Fitting an antibody to a carrier domain

How can an antibody hold a surface where acidic, basic and oily side chains lie close together? Burying oily groups pays, but a charge stripped of water needs a partner. That is the problem posed by the helices and loops of this carrier domain-containing protein from Roseobacteraceae.

Target: MADDVRDKVILIVQDTLRAESGRDDLLVAPEDSMDTVPEWDSLNFMRVFLSINEAFEITPDFDDAIHYTSVAKLTDFLREQVT

Starting antibody Fv: VH: DVQLQESGPSLVKPSQTLSLTCSVTGDSVSSGEWSWIRKFPGNRLEYMGYVNQIAFIYYNPSLKSRISITRDTSKNQYYLDLNSVTTEDTATYYCANLYRDYWGQGTLVTVSA VL: DIVLTQSPATLSVTPGNSVSLSCRASQSISDGLHWYQQKSHESPRLLIKYASTLESGIPSRFSGSGSGTDFTLSINSVETEDFGMYFCQQSSRDPDTFGGGTKLEIK

Folding the sequences together gives this model.
């Protein structure tokens, strides 16, 4: 069975960063983070944070921001929230 | 091209604070996840904590009452303070960025009376 | 915390033979498992990232496999430069944790 949460995280991050950077060929992989994707920087962090929260219907809480810096951290956090 | 260098005392007395500096050249401390990792005698590694890309700080819960990690972006450095040390804190301390596979050379800190 | 259990603790091998090192996670970490080599007086060096991806500059005799809880580092035809400590590390959940290590030594 495919990992719906991880796949959704990847798509949202990828689409957000494409929109913010103007690079429509940008790809995000399961192992990616703010360290590995140059467009995923501190400037674009807030857009990713808000886009993820909107897509998963989570009330934004900046105390959770530490989980929003990588695909792996996001996936782990969001699985916990969805259940 | 990227270099991480630990600096600080090699000997600390029990109950004192262990303070280390990591100097980063070739990359910006403000744009990565910068970690402290230590290796005990007997080759056990422990992840201590990090300061990350959005200036948030994570501490390993095993250390949370004793550890402080900070950074100074104008000096391109980040720091470790470990309070109330005992002889069990004797280890080689590394600064690192695990996403980019950057490691310092390591600095041995001995805690002894 | 996720506990990583490496086995064996020590592995004696004659150069030219192949070996496998085991790392088992206390709960699923998907493919978030990495392998490091550390020789005496050196910093750790990344060999394999995300269970099976060979890091640039690492000889092809190193390979990794596994997912979930059971992971293996394989060294085909061990060379004398390969002796030292090997650690697995997981990055799926904070805190990152390391295995206890396997010492690869000459038989």
């Amino acid at each position: 069975m495919a990992d719906d949460v991880r796949d959704k995280v990847i798509l949202i991050v990828q689409d957000t960063l494409r929109a913010e950077s103007g690079r429509d060929d940008l790809l995000v992989a399961p192992e990616d983070s703010m360290d590995t994707v140059p467009e995923w920087d501190s400037l674009n962090f807030m857009r990713v944070f808000l886009s993820i929260n909107e897509a998963f219907e989570i009330t934004p809480d900046f105390d959770d921001a530490i989980h929003y810096t990588s695909v792996a951290k996001l996936t782990d956090f969001l699985r916990e929230q969805v259940t | 091209d990227v270099q991480l260098q630990e600096s600080g005392p090699s000997l600390v007395k029990p109950s004192q604070t262990l303070s280390l500096t990591c100097s980063v050249t070739g990359d910006s401390v403000s744009s990565g996840e910068w970690s402290w990792i230590r290796k005990f005698p007997g080759n056990r590694l422990e992840y201590m904590g990090y300061v990350n890309q959005i200036a948030f700080i994570y501490y390993n819960p095993s250390l949370k009452s004793r550890i402080s990690i900070t950074r100074d972006t104008s000096k391109n450095q980040y720091y470790l303070d470990l309070n109330s040390v005992t002889t069990e804190d004797t280890a080689t301390y590394y600064c690192a960025n695990l996403y980019r596979d950057y490691w310092g050379q390591g600095t041995l800190v001995t805690v002894s009376a | 915390d996720i506990v990583l259990t490496q086995s064996p603790a020590t592995l004696s091998v004659t150069p030219g033979n192949s070996v496998s090192l085991s790392c088992r996670a206390s709960q699923s970490i998907s493919d978030g498992l990495h392998w490091y080599q550390q020789k005496s007086h050196e910093s750790p060096r990344l060999l394999i990232k995300y269970a099976s991806t060979l890091e640039s500059g690492i000889p092809s005799r190193f390979s990794g496999s596994g997912s979930g809880t059971d992971f293996t580092l394989s060294i085909n035809s061990v060379e004398t430069e390969d002796f030292g400590m090997y650690f697995c590390q997981q990055s799926s959940r904070d805190p990152d944790t390391f295995g206890g290590g396997t010492k690869l030594e000459i038989k």

All structures here are computed, as is every verdict on whether an edit strengthens, weakens or maintains binding. H: and L: mark the antibody's heavy and light chains, each numbered sequentially; unprefixed residues belong to the target. Each design is compared with the working design, the best so far, initially the starting antibody.

What happens if we change H:glycine 32 to histidine and L:tyrosine 50 to lysine? The glycine grazes Asp35, and the tyrosine rests against Glu31.

Prediction: The pair is expected to hurt badly, and no reliable complex emerges. Histidine may crowd its loop, or lysine may poorly replace the ring, but we cannot separate the two. Both are dropped.

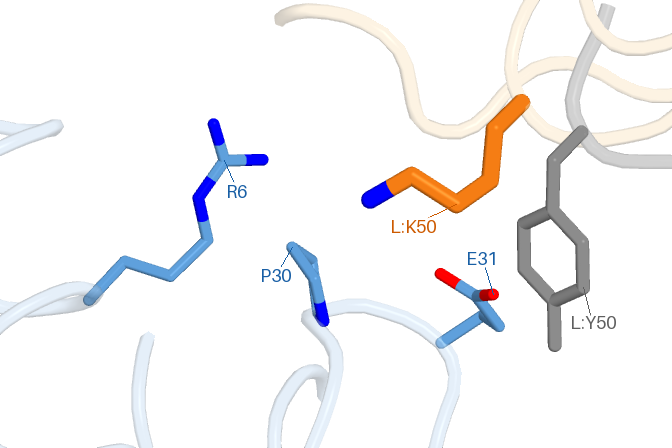
L:tyrosine 50 to lysine near Arg6, Pro30 and Glu31, with the old side chain gray, the new one orange and target residues blue. Only one of the repeated predictions is pictured each time, with dashes for its possible hydrogen bonds; some don't hold up in repeat predictions, and the text doesn't count them.

How about H:glutamine 53 to leucine? The glutamine lies against Met34 and hydrogen-bonds to Asp35.

Prediction: This is predicted to diminish binding sharply, leaving the arrangement uncertain. Leucine could suit methionine, but it probably deprives Asp35 of a needed donor. Glutamine stays.

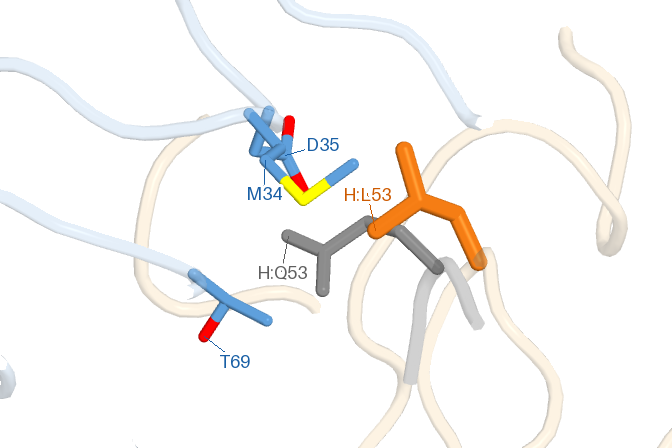
H:glutamine 53 to leucine near Met34, Asp35 and Thr69.

Suppose we change H:glutamate 33 to arginine? The glutamate forms a salt bridge with Lys73 and a backbone hydrogen bond to Asp35.

Prediction: We expect a far weaker binder, with no dependable binding geometry. Reversing the charge likely turns attraction to Lys73 into repulsion, so we keep glutamate.

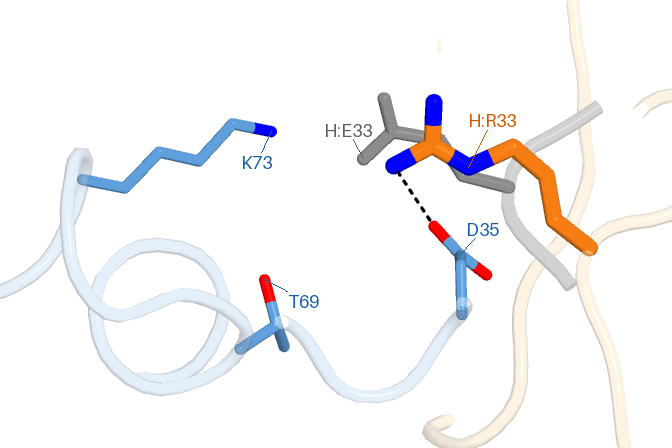
H:glutamate 33 to arginine near Asp35, Thr69 and Lys73.

What follows from H:phenylalanine 56 to leucine? The ring presses against Phe62, Ala65 and Ile66.

Prediction: The edit is predicted to boost binding and enters the working design. Leucine keeps Ala65 and Ile66 but releases Phe62, while H:Tyr99 gains contact with Ser70. A smaller hydrophobic group may let the surfaces settle together better.

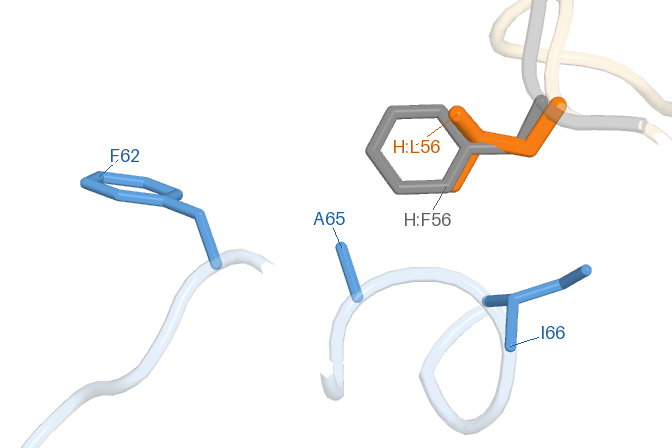
H:phenylalanine 56 to leucine near Phe62, Ala65 and Ile66.

What if we combine H:tyrosine 58 to aspartate with H:arginine 100 to tyrosine? H:Tyr58 only brushes Ile66. H:Arg100 lies against Asp35, salt-bridges to it and hydrogen-bonds to its backbone.

Prediction: These edits are expected to hurt greatly and are discarded. The complex cannot be placed with confidence. Losing the charge partner of Asp35 is a plausible cause, though a new acid near oily Ile66 could contribute.

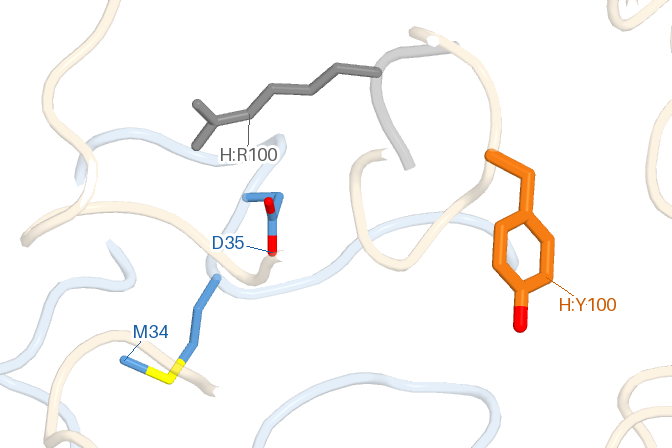
H:arginine 100 to tyrosine near Met34 and Asp35, with the variant laid onto the earlier design's pose.

What do you expect from L:tyrosine 50 to tryptophan? The tyrosine leans on Glu31.

Prediction: Binding is predicted to stay about the same, so tyrosine remains. Tryptophan also meets Glu31; elsewhere, L:Arg93 gains packing with Asp76 and H:Tyr99 loses it with Ser70. The larger ring apparently adds little.

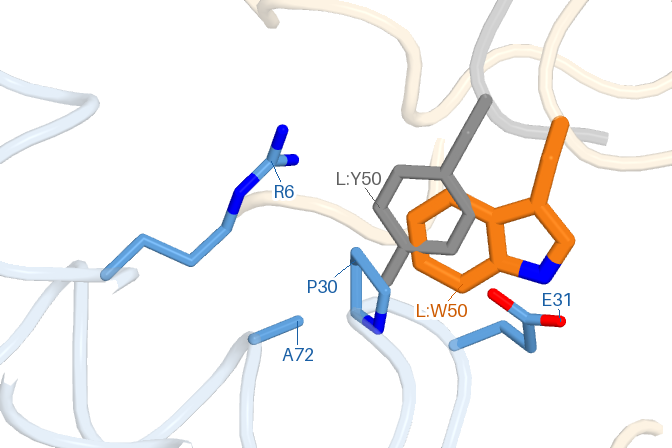
L:tyrosine 50 to tryptophan near Arg6, Pro30, Glu31 and Ala72.

And L:tyrosine 50 to leucine, together with L:serine 92 to threonine? The tyrosine contacts Glu31, while the serine skims Asp76.

Prediction: This design is expected to be a stronger binder, and both edits carry forward. Leucine reaches Pro30 as well as Glu31; threonine still only skims Asp76. A nonpolar fit against proline may explain the gain, but neither edit is tested alone.

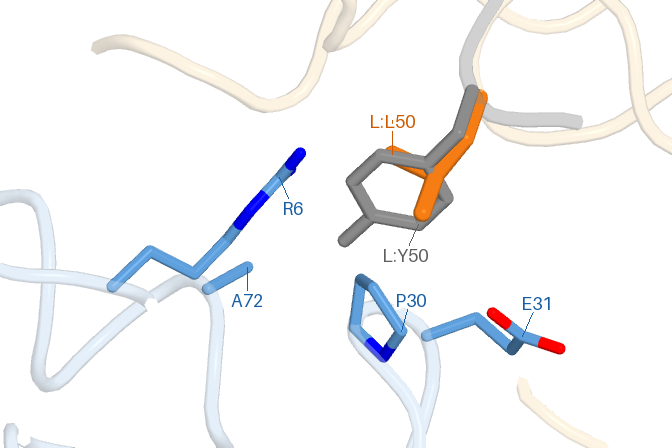
L:tyrosine 50 to leucine near Arg6, Pro30, Glu31 and Ala72.

What does L:aspartate 96 to tyrosine do? The aspartate has no lasting contact with the target.

Prediction: Binding is expected to be essentially unchanged, and the edit is set aside. Tyrosine just grazes Lys73, perhaps too loosely to matter.

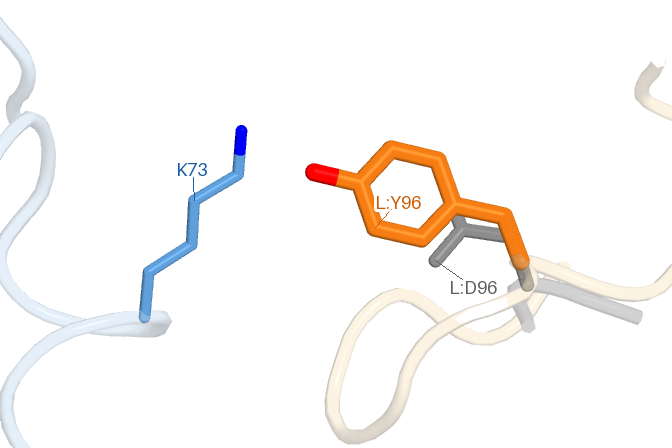
L:aspartate 96 to tyrosine near Lys73.

Where does L:aspartate 31 to glutamine take us? The aspartate forms a salt bridge with Arg6.

Prediction: It is predicted to diminish binding severely, with no trustworthy docked structure. Glutamine can hydrogen-bond but has no charge, suggesting that Arg6 needs an acid opposite it. Aspartate stays.

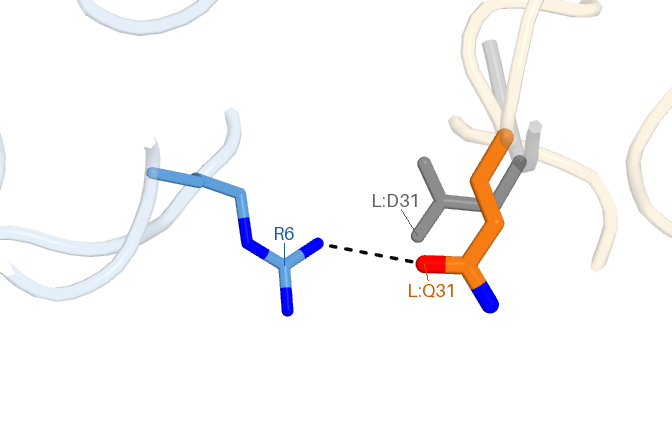
L:aspartate 31 to glutamine near Arg6.

How does H:isoleucine 54 to valine fare? The isoleucine nestles among Met34, Phe45, Ala65 and Thr69.

Prediction: The design is expected to be a much weaker binder and is dropped. Valine touches Ser42 and Phe45 but loses Met34, Ala65 and Thr69, and L:Lys49 parts from Glu31. Just one carbon shorter, it probably underfills this largely hydrophobic patch.

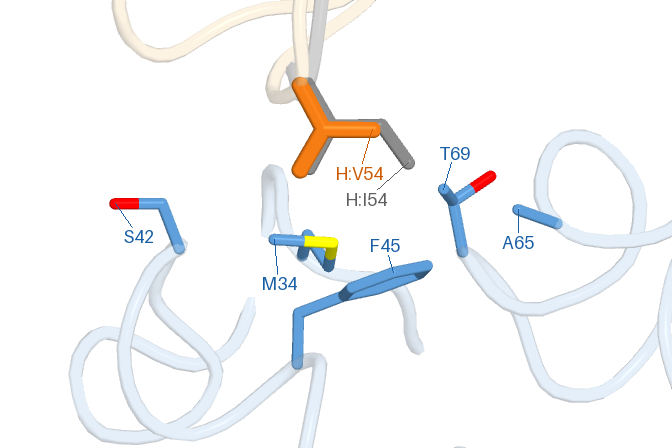
H:isoleucine 54 to valine near Met34, Ser42, Phe45, Ala65 and Thr69.

What about H:tyrosine 99 to threonine? The tyrosine covers Ser33, Asp35 and Ser70, and hydrogen-bonds to Ser70.

Prediction: This is expected to hurt substantially, so tyrosine stays. Threonine retains only Asp35. It may fit poorly here, although the lost contacts alone need not be the cause.

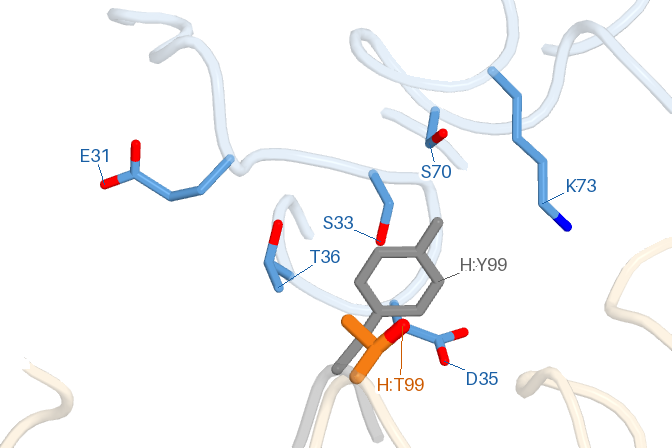
H:tyrosine 99 to threonine near Ser33, Asp35 and Ser70.

What comes of L:glycine 32 to valine? The glycine makes no consistent target contact.

Prediction: Valine is expected to help and joins the working design. It settles against Ala72, and L:Asp94 gains a salt bridge with Lys73. It likely fills a vacant space with nonpolar surface and may also steady its loop.

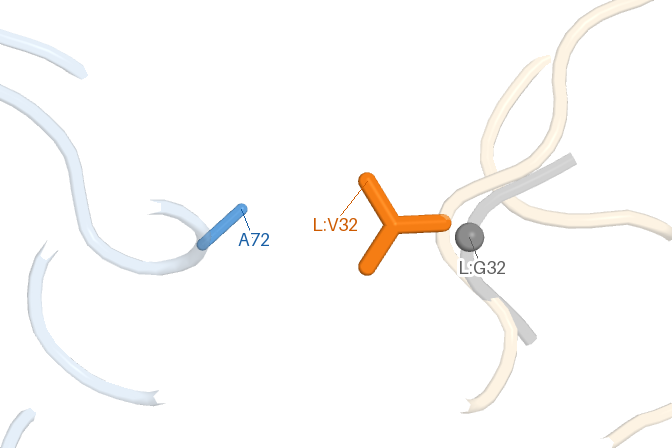
L:glycine 32 to valine near Ala72.

Suppose we change H:isoleucine 57 to tyrosine? The isoleucine has only glancing contact with Ile66.

Prediction: The edit is predicted to diminish binding and is left behind. Tyrosine gets no better hold on Ile66. H:Tyr99 gains Thr36, L:Asp94 rests against Lys73 and L:Asp96 salt-bridges to it, but H:Glu33 loses its own bridge to Lys73. That indirect loss may outweigh the gains.

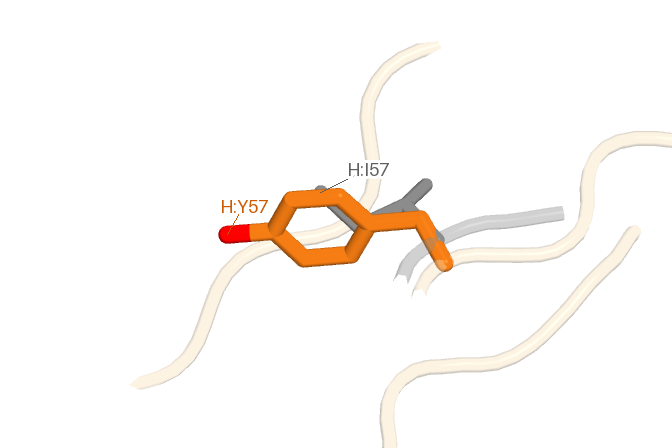
H:isoleucine 57 to tyrosine, with no target residue close enough to be drawn.

What would H:tyrosine 99 to alanine do? The ring still spans Ser33, Asp35 and Ser70, with its hydrogen bond to Ser70.

Prediction: Binding is expected to be roughly preserved, and the working design keeps tyrosine. Alanine touches only Asp35, just as threonine does, while H:Ile54 gains contact with Ala65. Contacts at position 99 therefore do not explain the contrast. Threonine's branched shape may be awkward, or L:Val32, added since, may make the ring dispensable.

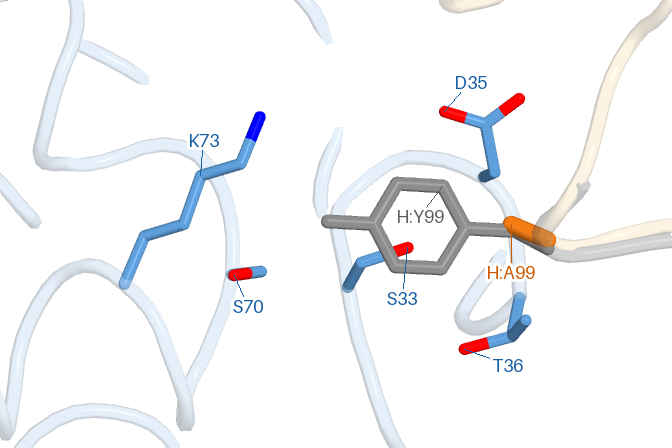
H:tyrosine 99 to alanine near Ser33, Asp35 and Ser70.

What happens with L:aspartate 94 to glutamine? The aspartate is salt-bridged to Lys73.

Prediction: This is predicted to make little difference, and aspartate remains. Glutamine merely brushes Lys73. The bridge may be expendable because H:Glu33 already offers that lysine an opposite charge.

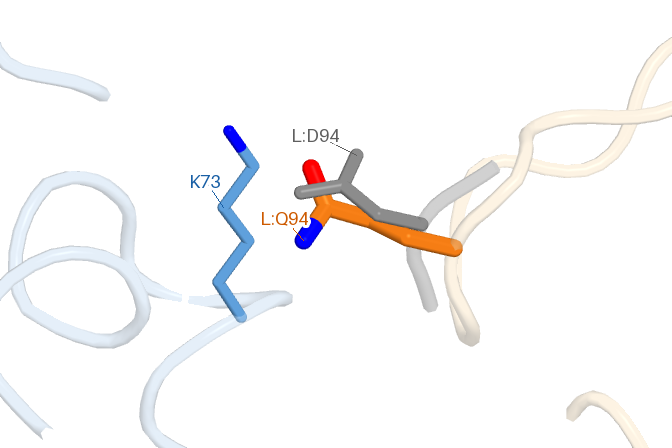
L:aspartate 94 to glutamine near Lys73.

What if we return to L:aspartate 96 to tyrosine in the present working design? The aspartate still lacks a steady target partner.

Prediction: This time the edit is predicted to boost binding, and we adopt it. Tyrosine lies along Lys73 and hydrogen-bonds to it, while H:Ile54 gains contact with Ala65. The only sequence difference from the earlier attempt is L:Val32, which may position the light chain so that the ring can engage.

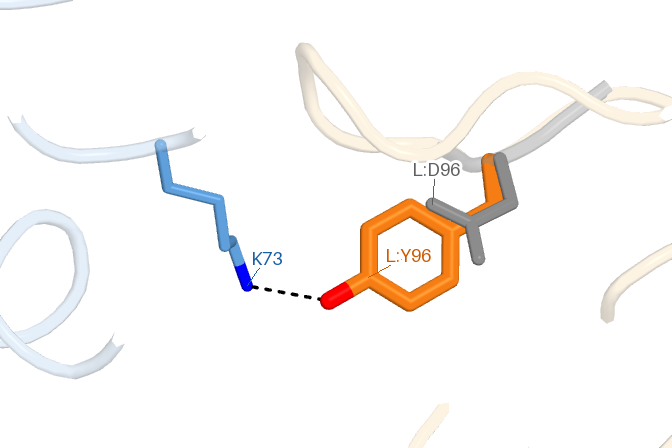
L:aspartate 96 to tyrosine near Lys73.

The best design overall thus carries H:Leu56, L:Val32, L:Leu50, L:Thr92 and L:Tyr96. It is expected to be a far stronger binder than the starting antibody, and its interface is modelled with confidence.

Final design: VH: DVQLQESGPSLVKPSQTLSLTCSVTGDSVSSGEWSWIRKFPGNRLEYMGYVNQIALIYYNPSLKSRISITRDTSKNQYYLDLNSVTTEDTATYYCANLYRDYWGQGTLVTVSA VL: DIVLTQSPATLSVTPGNSVSLSCRASQSISDVLHWYQQKSHESPRLLIKLASTLESGIPSRFSGSGSGTDFTLSINSVETEDFGMYFCQQSTRDPYTFGGGTKLEIK

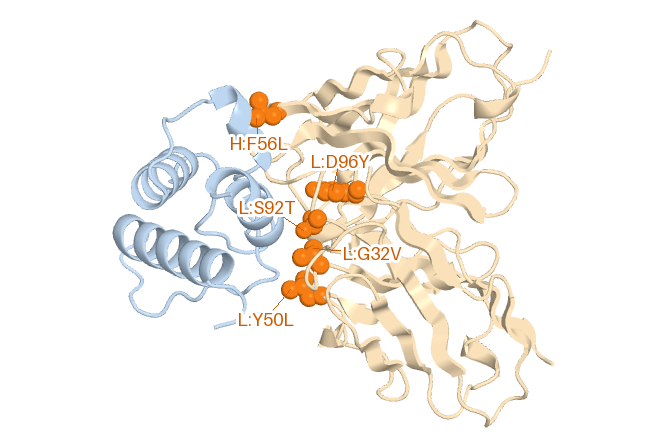
The whole final complex, with the target pale blue, the binder pale orange and side chains that differ from the start as orange spheres.

So what does this target want? The predictions favor matched partners for its charges: an acid at H:33 for Lys73, an acid at L:31 for Arg6, and a hydrogen-bonding H:Gln53 for Asp35, which H:Asn97 and H:Arg100 also surround. H:Tyr50 and L:Tyr96 add hydrogen bonds to Lys73, the latter helping only once L:Val32 is present, and L:Arg93 pairs with Asp76 and Glu80.

For packing, they favor aliphatic side chains of the appropriate size: isoleucine at H:54 against Met34 and Phe45, leucine at H:56 against Ala65 and Ile66, valine at L:32 against Ala72, and probably leucine at L:50 against Pro30. The charge at L:94 appears optional, as does the ring at H:99 when alanine replaces it alongside L:Val32. They argue against reversing the charge at H:33, neutralizing L:31, removing donors around Asp35, shortening H:54, and placing tyrosine at H:57 or threonine at H:99.